Mutating a minibinder against an IrrE N-terminal-like domain

A tryptophan, flanked by valine and tyrosine in a β-strand, is the landmark of this site. It belongs to an IrrE N-terminal-like domain-containing protein from a marine sediment metagenome, the target of a 65-residue minibinder. All structures and binding changes here are computed predictions, unconfirmed by measurement.

Target sequence: MKKEKKKPKDKYRRVKDKWIKATEKWLDILWCKEFAVVWYFDNIPDEENGRDGYVPIASVVTKPQYFDAVITADPVQLVTLSDEDIETKACHEIMHIVLSPYAEWGEQAMQTMGKKEVLGYREYESFAHERVASRLTQIVRRLDRNSKDGPCCHKHEPKQKAPPAKKS

Starting binder: GIRFVVYQDDRGRYRVHVLDPRRRRILDNVEVRLYEDDGRSYFYYDGRRHYVPPDDDSEYRRPRQ

In silico complex, binder last:
Amino acid sequence: MKKEKKKPKDKYRRVKDKWIKATEKWLDILWCKEFAVVWYFDNIPDEENGRDGYVPIASVVTKPQYFDAVITADPVQLVTLSDEDIETKACHEIMHIVLSPYAEWGEQAMQTMGKKEVLGYREYESFAHERVASRLTQIVRRLDRNSKDGPCCHKHEPKQKAPPAKKS
Amino acid sequence: GIRFVVYQDDRGRYRVHVLDPRRRRILDNVEVRLYEDDGRSYFYYDGRRHYVPPDDDSEYRRPRQ
Repeated sequence: MKKEKKKPKDKYRRVKDKWIKATEKWLDILWCKEFAVVWYFDNIPDEENGRDGYVPIASVVTKPQYFDAVITADPVQLVTLSDEDIETKACHEIMHIVLSPYAEWGEQAMQTMGKKEVLGYREYESFAHERVASRLTQIVRRLDRNSKDGPCCHKHEPKQKAPPAKKS
Repeated sequence: GIRFVVYQDDRGRYRVHVLDPRRRRILDNVEVRLYEDDGRSYFYYDGRRHYVPPDDDSEYRRPRQ
């Protein structure tokens, strides 16, 4: 409320506020309150996208040794998402903060490798990291929904395909 | 590539996160001095001039708790 001397005509204000609120919620639930977090909104150029055909709507970068994180999101892409998709994506991005101390360990290990080995290791690490973040997101989202609806009345959850064994 | 995010810390000093989105890492987080050139703000990092991006101003911050 303070320092609102400018009233920008921001057609993305609503979705930006939804995104901030969602990501703040997941910072709390996932015990990341120790992080100082900065949000930016910017177009994410195609040349910065992943190689697997996934177009990232948001990114998180961290320095977990200092408990620093920066979340950047593309508001043009965010506005195309449903509220449910925003919640899932927000949880996913905060999962990168949760995993960041372990990812930092991987970065330290790579410093002892030759160039060829680093290239292969980094690609494999990136795949495994995203797979774990997605799996944890699905788990946490299901648990969160169940806690708000009370205990499930059915002994068997709706069938999901068994998660594949971690291949990487 | 490498990106720069300029912000003010709790003491009002300008700082820069040096970001590598592909590695999901902040490569550096340093205090900088902002200068003006023809209405654009810039800073020096590693001996090179970098202009503060002309982005939206809707940055939000959450301090450590």

Every trial mutates the template, meaning the best binder so far.

Trial 1. When p.Arg62Leu is modeled, the complex is stabilized. The binder's loop residue Arg62 had salt bridges to target Glu24 and Asp28, packing against Trp39 and a backbone hydrogen bond to Val37. Leucine holds no steady contact, the pose shifts, and binder Tyr60 leaves target Ile20 and Glu24. These losses do not explain the gain, but the variant becomes the template.

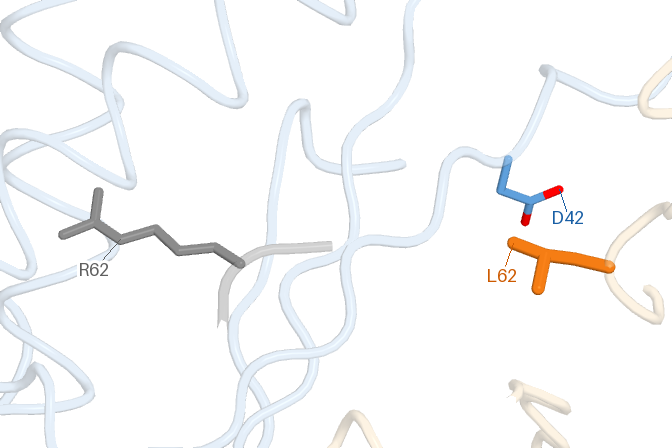
Position 62 in p.Arg62Leu near target Asp42, with the old binder laid onto the new pose; the old side chain is gray, the new one orange and target residues blue. Throughout, dashed lines are the polar contacts of just the one model drawn; the text follows the consensus of the predictions, so the two can differ.

Trial 2. The verdict on p.Tyr7Arg is greatly reduced predicted binding. Tyr7, in the binder's first strand, rests against target Val38, and with arginine the complex cannot be modeled reliably. A flexible, charged side chain is probably a poor substitute for a ring covering this nonpolar spot. Tyr7 stays.

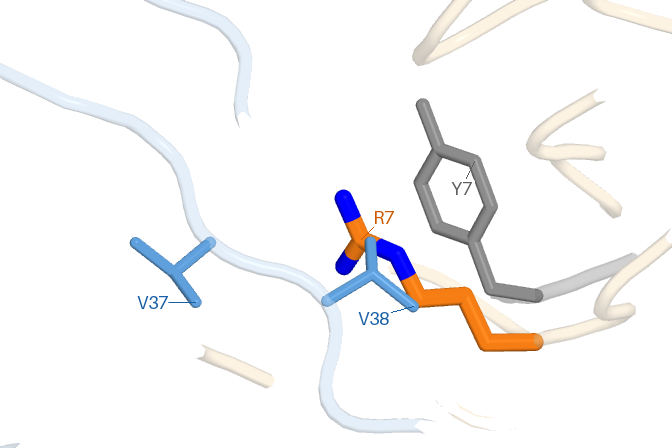
The p.Tyr7Arg variant laid onto the earlier pose, with target Val37 and Val38.

Trial 3. The variant assessed here combines p.Arg61Leu and p.Gln65Phe, and its predicted binding is weaker than the template's. Neither original residue has a steady partner in this template. Leu61, in the binder's last strand, gains packing on target Ile20 and a backbone hydrogen bond to Trp39, while terminal Phe65 stays unengaged. Binder Glu59 finds target Lys16 and Phe41 but nears the like-charged Asp10, and binder His17 loses target Val38. Neither mutation can be blamed alone, and both are dropped.

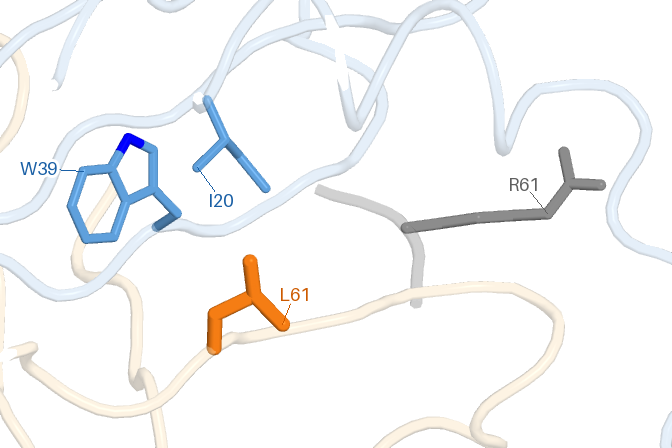
Position 61 in p.Arg61Leu with target Ile20 and Trp39, the old binder laid onto the new pose.

Trial 4. Modeling p.Leu19Ile with p.Leu62Arg stabilizes the complex. In the binder's second strand, Leu19 touched target Val61 and Val70; Ile19 keeps only Val61, while binder Ile26 picks up Val70. Binder Arg24 regains target His96, and binder Asp56 hydrogen-bonds to target Tyr40. The restored Arg62 has no steady partner. Isoleucine's β-branching may suit the strand, though this step cannot divide the credit. Both mutations enter the template, which now differs from the start only at position 19.

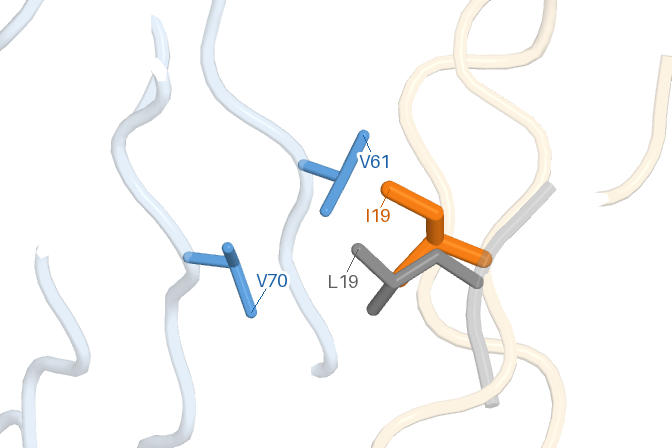
Position 19 in p.Leu19Ile with target Val61 and Val70.

Trial 5. For p.Ser58Asp with p.Arg61Asp, the prediction is reduced binding. Binder Ser58 only grazes the target's Val38 to Tyr40 stretch, but Arg61 by now forms a salt bridge with target Glu24, packs on Trp39 and pairs its backbone with Val37. Neither aspartate holds a contact, the pose moves, and binder Asp56 and Asp57 lose target Tyr40 and Lys16, respectively. Reversing a charge near Glu24 is a plausible cause, though not tested alone. The pair is discarded.

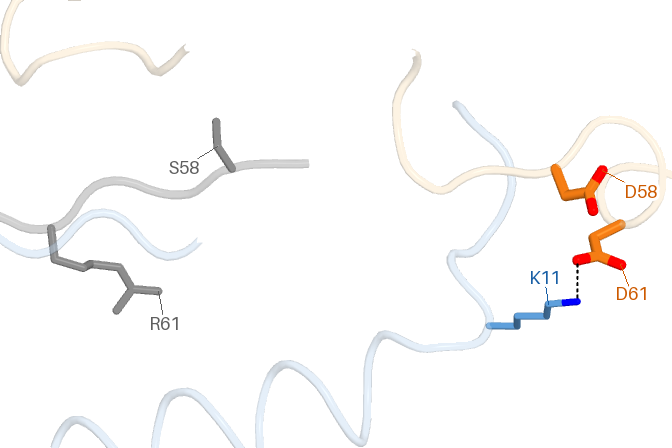
The p.Arg61Asp and p.Ser58Asp mutations with target Lys11, the old binder laid onto the new pose.

Trial 6. Next comes the p.Ser58Arg and p.Arg64Ala variant, expected to bind more weakly than the template. Binder Arg58 reaches far enough to pack on target Tyr40. In the binder's tail, however, Ala64 only brushes target Lys33, where Arg64 made a backbone hydrogen bond. Alanine could form that bond too, so its loss may reflect a repositioned tail. Neither mutation is kept.

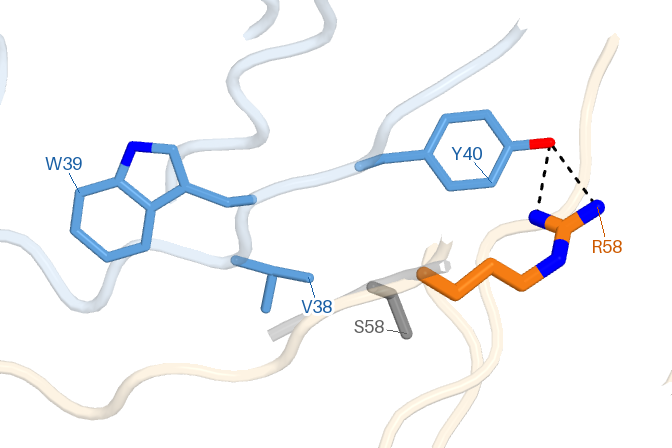
Position 58 in p.Ser58Arg with target Val38, Trp39 and Tyr40.

Trial 7. With p.Pro21Val, the modeled complex is destabilized. Pro21, in the loop between the binder's second and third strands, hardly meets target Val61. Valine adds a contact with target Glu47, but binder Arg23 loses target Arg122, and binder Arg24 loses His96 and its Glu130 salt bridge. Proline's restricted backbone may position these arginines, and it is retained.

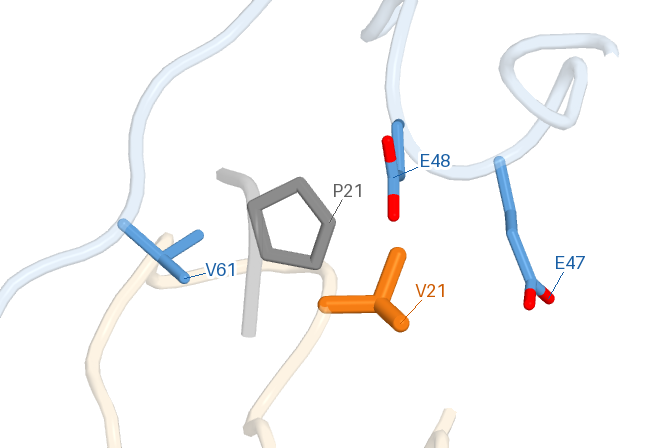
Position 21 in p.Pro21Val with target Glu47, Glu48 and Val61.

Trial 8. The computed verdict on p.Arg23Leu with p.Tyr60Pro is reduced binding. Binder Leu23 still lies against target Arg122 and removes a clash of like charges, but gives up arginine's salt bridge to Glu107. Binder Pro60 loses tyrosine's packing on target Ala36, and the nearby links to target Tyr40 and Lys16 disappear. Proline lacks an amide hydrogen and often disrupts strands, so either mutation could be responsible. The template stands.

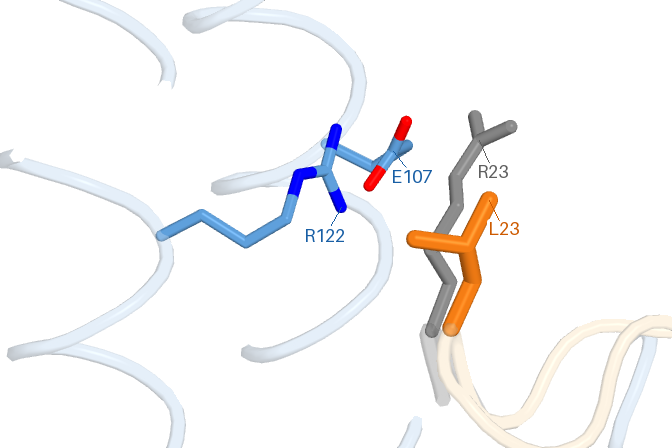
Position 23 in p.Arg23Leu with target Glu107 and Arg122.

Trial 9. Here the variant is p.Pro21Leu, and its predicted binding falls below the template's. Like proline, leucine makes only glancing contact with target Val61, and it also skims Ser59. Binder Asp56 stops packing on target Tyr40. The local contacts explain little, but the results with both valine and leucine suggest that proline matters for loop shape. Pro21 remains.

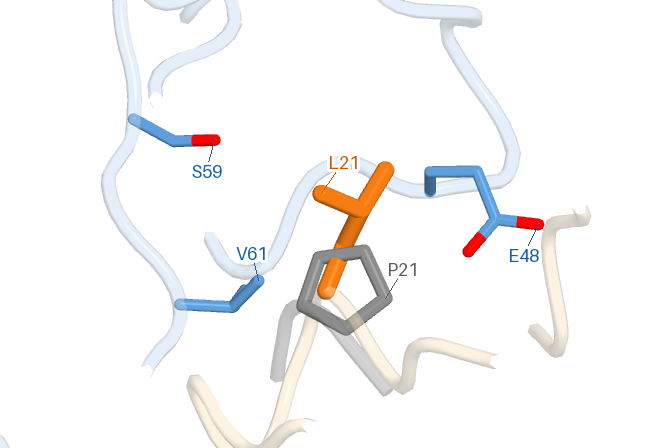
Position 21 in p.Pro21Leu with target Glu48, Ser59 and Val61.

Trial 10. When p.Arg24Gly is modeled, the complex loses stability. Arg24, in the binder's third strand, packs against target His96 and His129 and forms a salt bridge with Glu130. Glycine keeps only the backbone hydrogen bond to target Thr62. Strand pairing alone apparently cannot replace a long, positive side chain reaching these helical residues, so Arg24 stays.

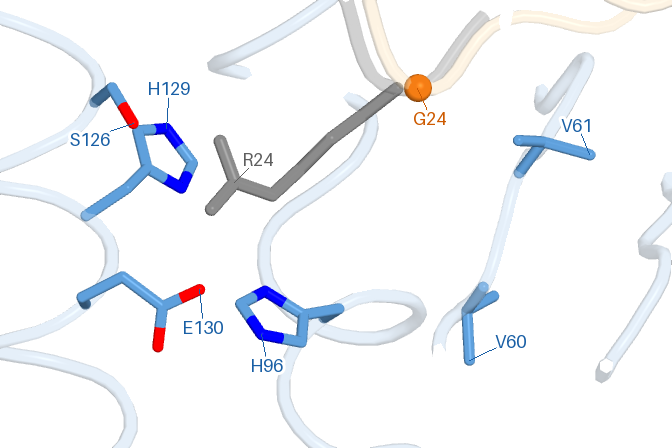
Position 24 in p.Arg24Gly with target Val60, Val61, His96, Ser126, His129 and Glu130.

Trial 11. The prediction for p.Asp20Gln with p.Glu59Ala is reduced binding. Either residue at binder position 20 just grazes target Val61. Binder Glu59 had a salt bridge to target Arg13 and a backbone bond to Trp39; alanine instead touches Phe41 in a shifted pose. Binder Asp56 loses target Tyr40, and Asp57 its backbone bond to Phe41. Disturbed strand pairing may explain the result, although the mutations are not separated. Both are set aside.

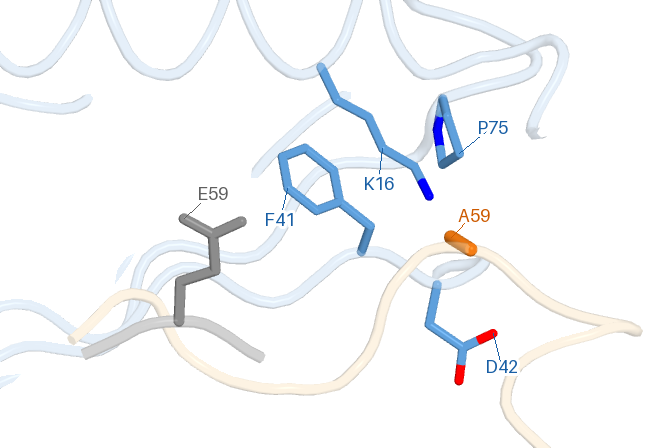
Position 59 in p.Glu59Ala with target Lys16, Phe41, Asp42 and Pro75, the old binder laid onto the new pose.

Trial 12. Assessed next is p.Arg23Glu, whose modeled binding is weaker than the template's. Binder position 23 lies between opposite target charges. Glutamate gains a salt bridge to Arg122 but turns the attraction to Glu107 into repulsion, and binder Arg24 loses target His96. Since Leu23 also lost the Glu107 bridge, that acid may be the more useful partner. Arg23 is kept.

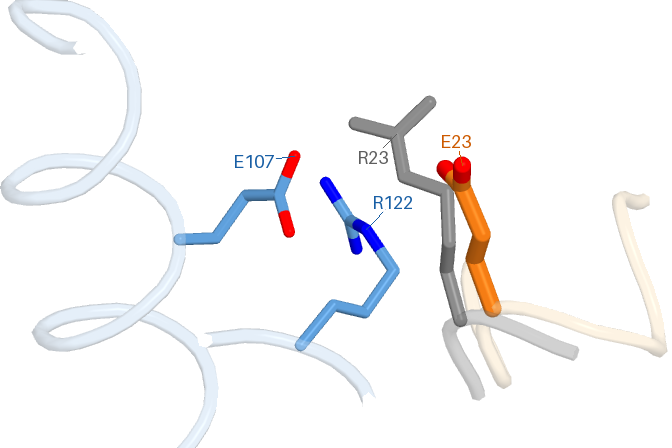
Position 23 in p.Arg23Glu with target Glu107 and Arg122.

Trial 13. Modeling p.Arg24Val strongly destabilizes the complex. Binder Val24 packs on target Val61 but loses His96, His129, Glu130 and even the Thr62 backbone bond that glycine preserved. New contacts from binder Arg3 to target Thr72 and binder Ile19 to target Val70 do not compensate. Both replacements lack arginine's reach and charge, and valine may also disturb strand pairing. The template is unchanged.

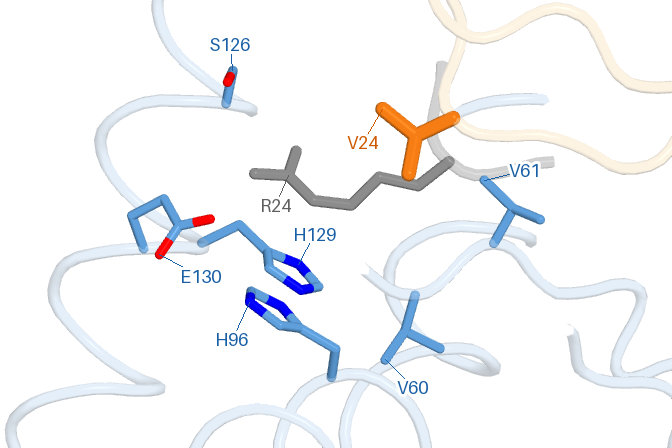
Position 24 in p.Arg24Val with target Val60, Val61, His96, Ser126, His129 and Glu130.

Trial 14. The verdict on p.Asp56Ser is improved predicted binding. In the loop before the binder's last strand, Asp56 packed on target Tyr40 and hydrogen-bonded to it. Serine drops the bond but packs on both Tyr40 and Asp42. Binder Glu59 gains target Ile20, while binder Arg24 loses His96. A small, neutral residue probably sits more comfortably beside Asp42 than another acid does. This variant becomes the template.

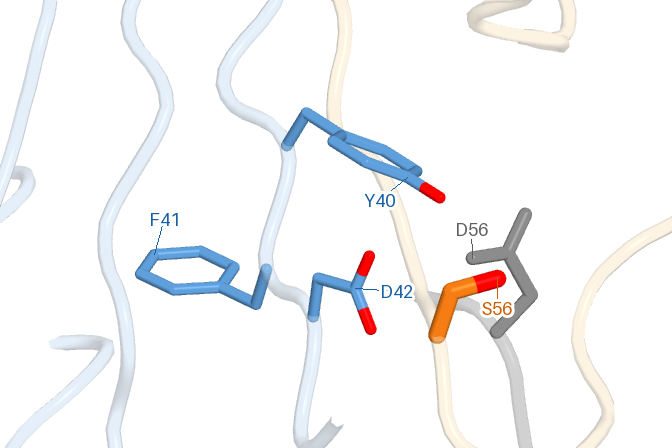
Position 56 in p.Asp56Ser with target Tyr40, Phe41 and Asp42.

Trial 15. The variant carrying p.Arg33Glu and p.Ser58Thr is predicted to bind on a par with the template. Binder loop position 33 has no steady target partner with either charge. Thr58, one methyl group larger than serine, packs on target Val38 and Tyr40, and binder Glu59 gains Trp39, but binder Ser56 loses Tyr40. The changes may offset each other, and neither mutation is adopted.

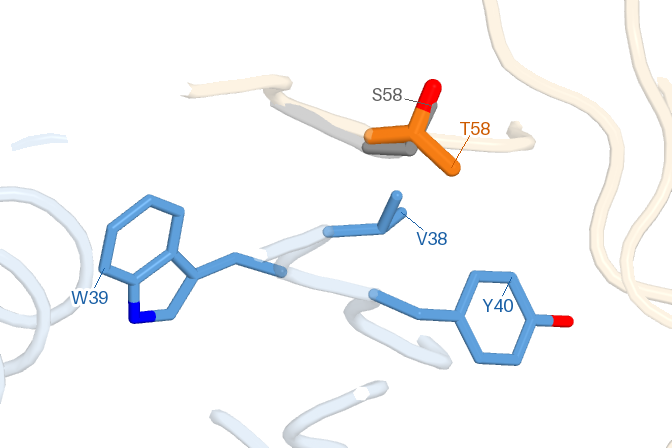
Position 58 in p.Ser58Thr with target Val38, Trp39 and Tyr40.

Trial 16. When p.Arg62Lys is modeled, the complex is essentially unaffected. Binder Arg62 now only brushes target Ala36, and lysine has no lasting contact. A charge-preserving swap at such a lightly engaged position would be expected to matter little. Arg62 stays.

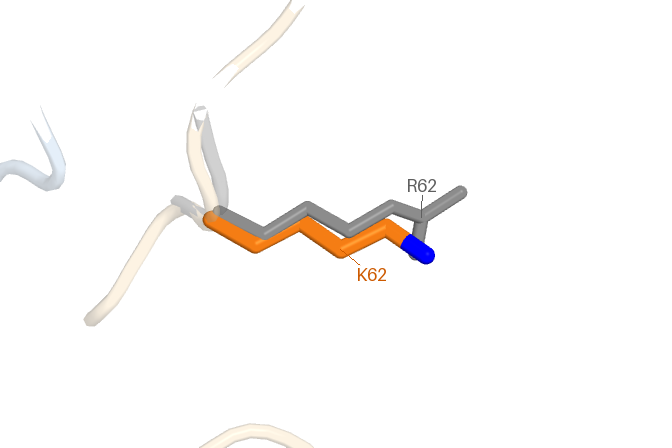
Position 62 in p.Arg62Lys, with no target residue close enough to draw.

The best design is the template from trial 14, carrying p.Leu19Ile and p.Asp56Ser. Its interface is modeled with confidence, and its predicted binding is far better than the starting binder's.

Final binder: GIRFVVYQDDRGRYRVHVIDPRRRRILDNVEVRLYEDDGRSYFYYDGRRHYVPPDSDSEYRRPRQ

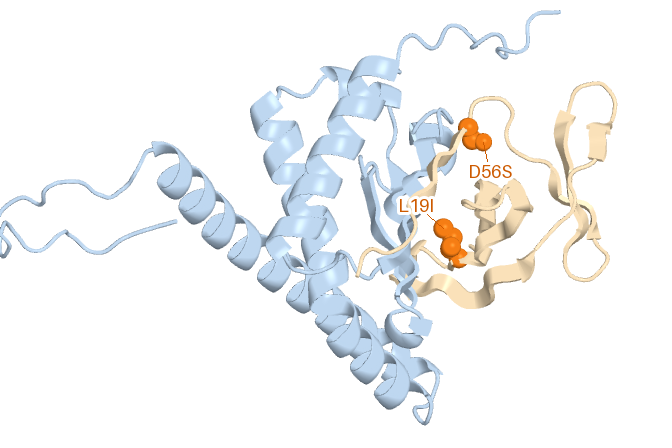
The final complex, with the target pale blue, the binder pale orange and side chains that differ from the start as orange spheres.

The predictions favor a binder that pairs its backbone with two target strands. At target Thr62, the partners are binder Arg24 and Ile26. Position 24 calls for a long, positive side chain reaching target His129, Glu125 and Glu130, with binder Arg25 beside it bridging to Glu104. Arginine is preferred over glutamate at binder position 23, and proline at 21. Nonpolar or aromatic side chains at binder positions 5, 7, 19 and 26 cover target Tyr40, Val38, Val61 and Val70.

Along the other strand, binder Asp57, Glu59 and Arg61 pair with target Phe41, Trp39 and Val37, with Asp57 and Arg61 also matching the charges of target Lys16 and Glu24. Small, neutral serine suits binder position 56, while 33 and 62 appear tolerant. The models argue most strongly against arginine at binder position 7 and valine at 24, and more generally against adding a local contact at the cost of loop shape or strand pairing.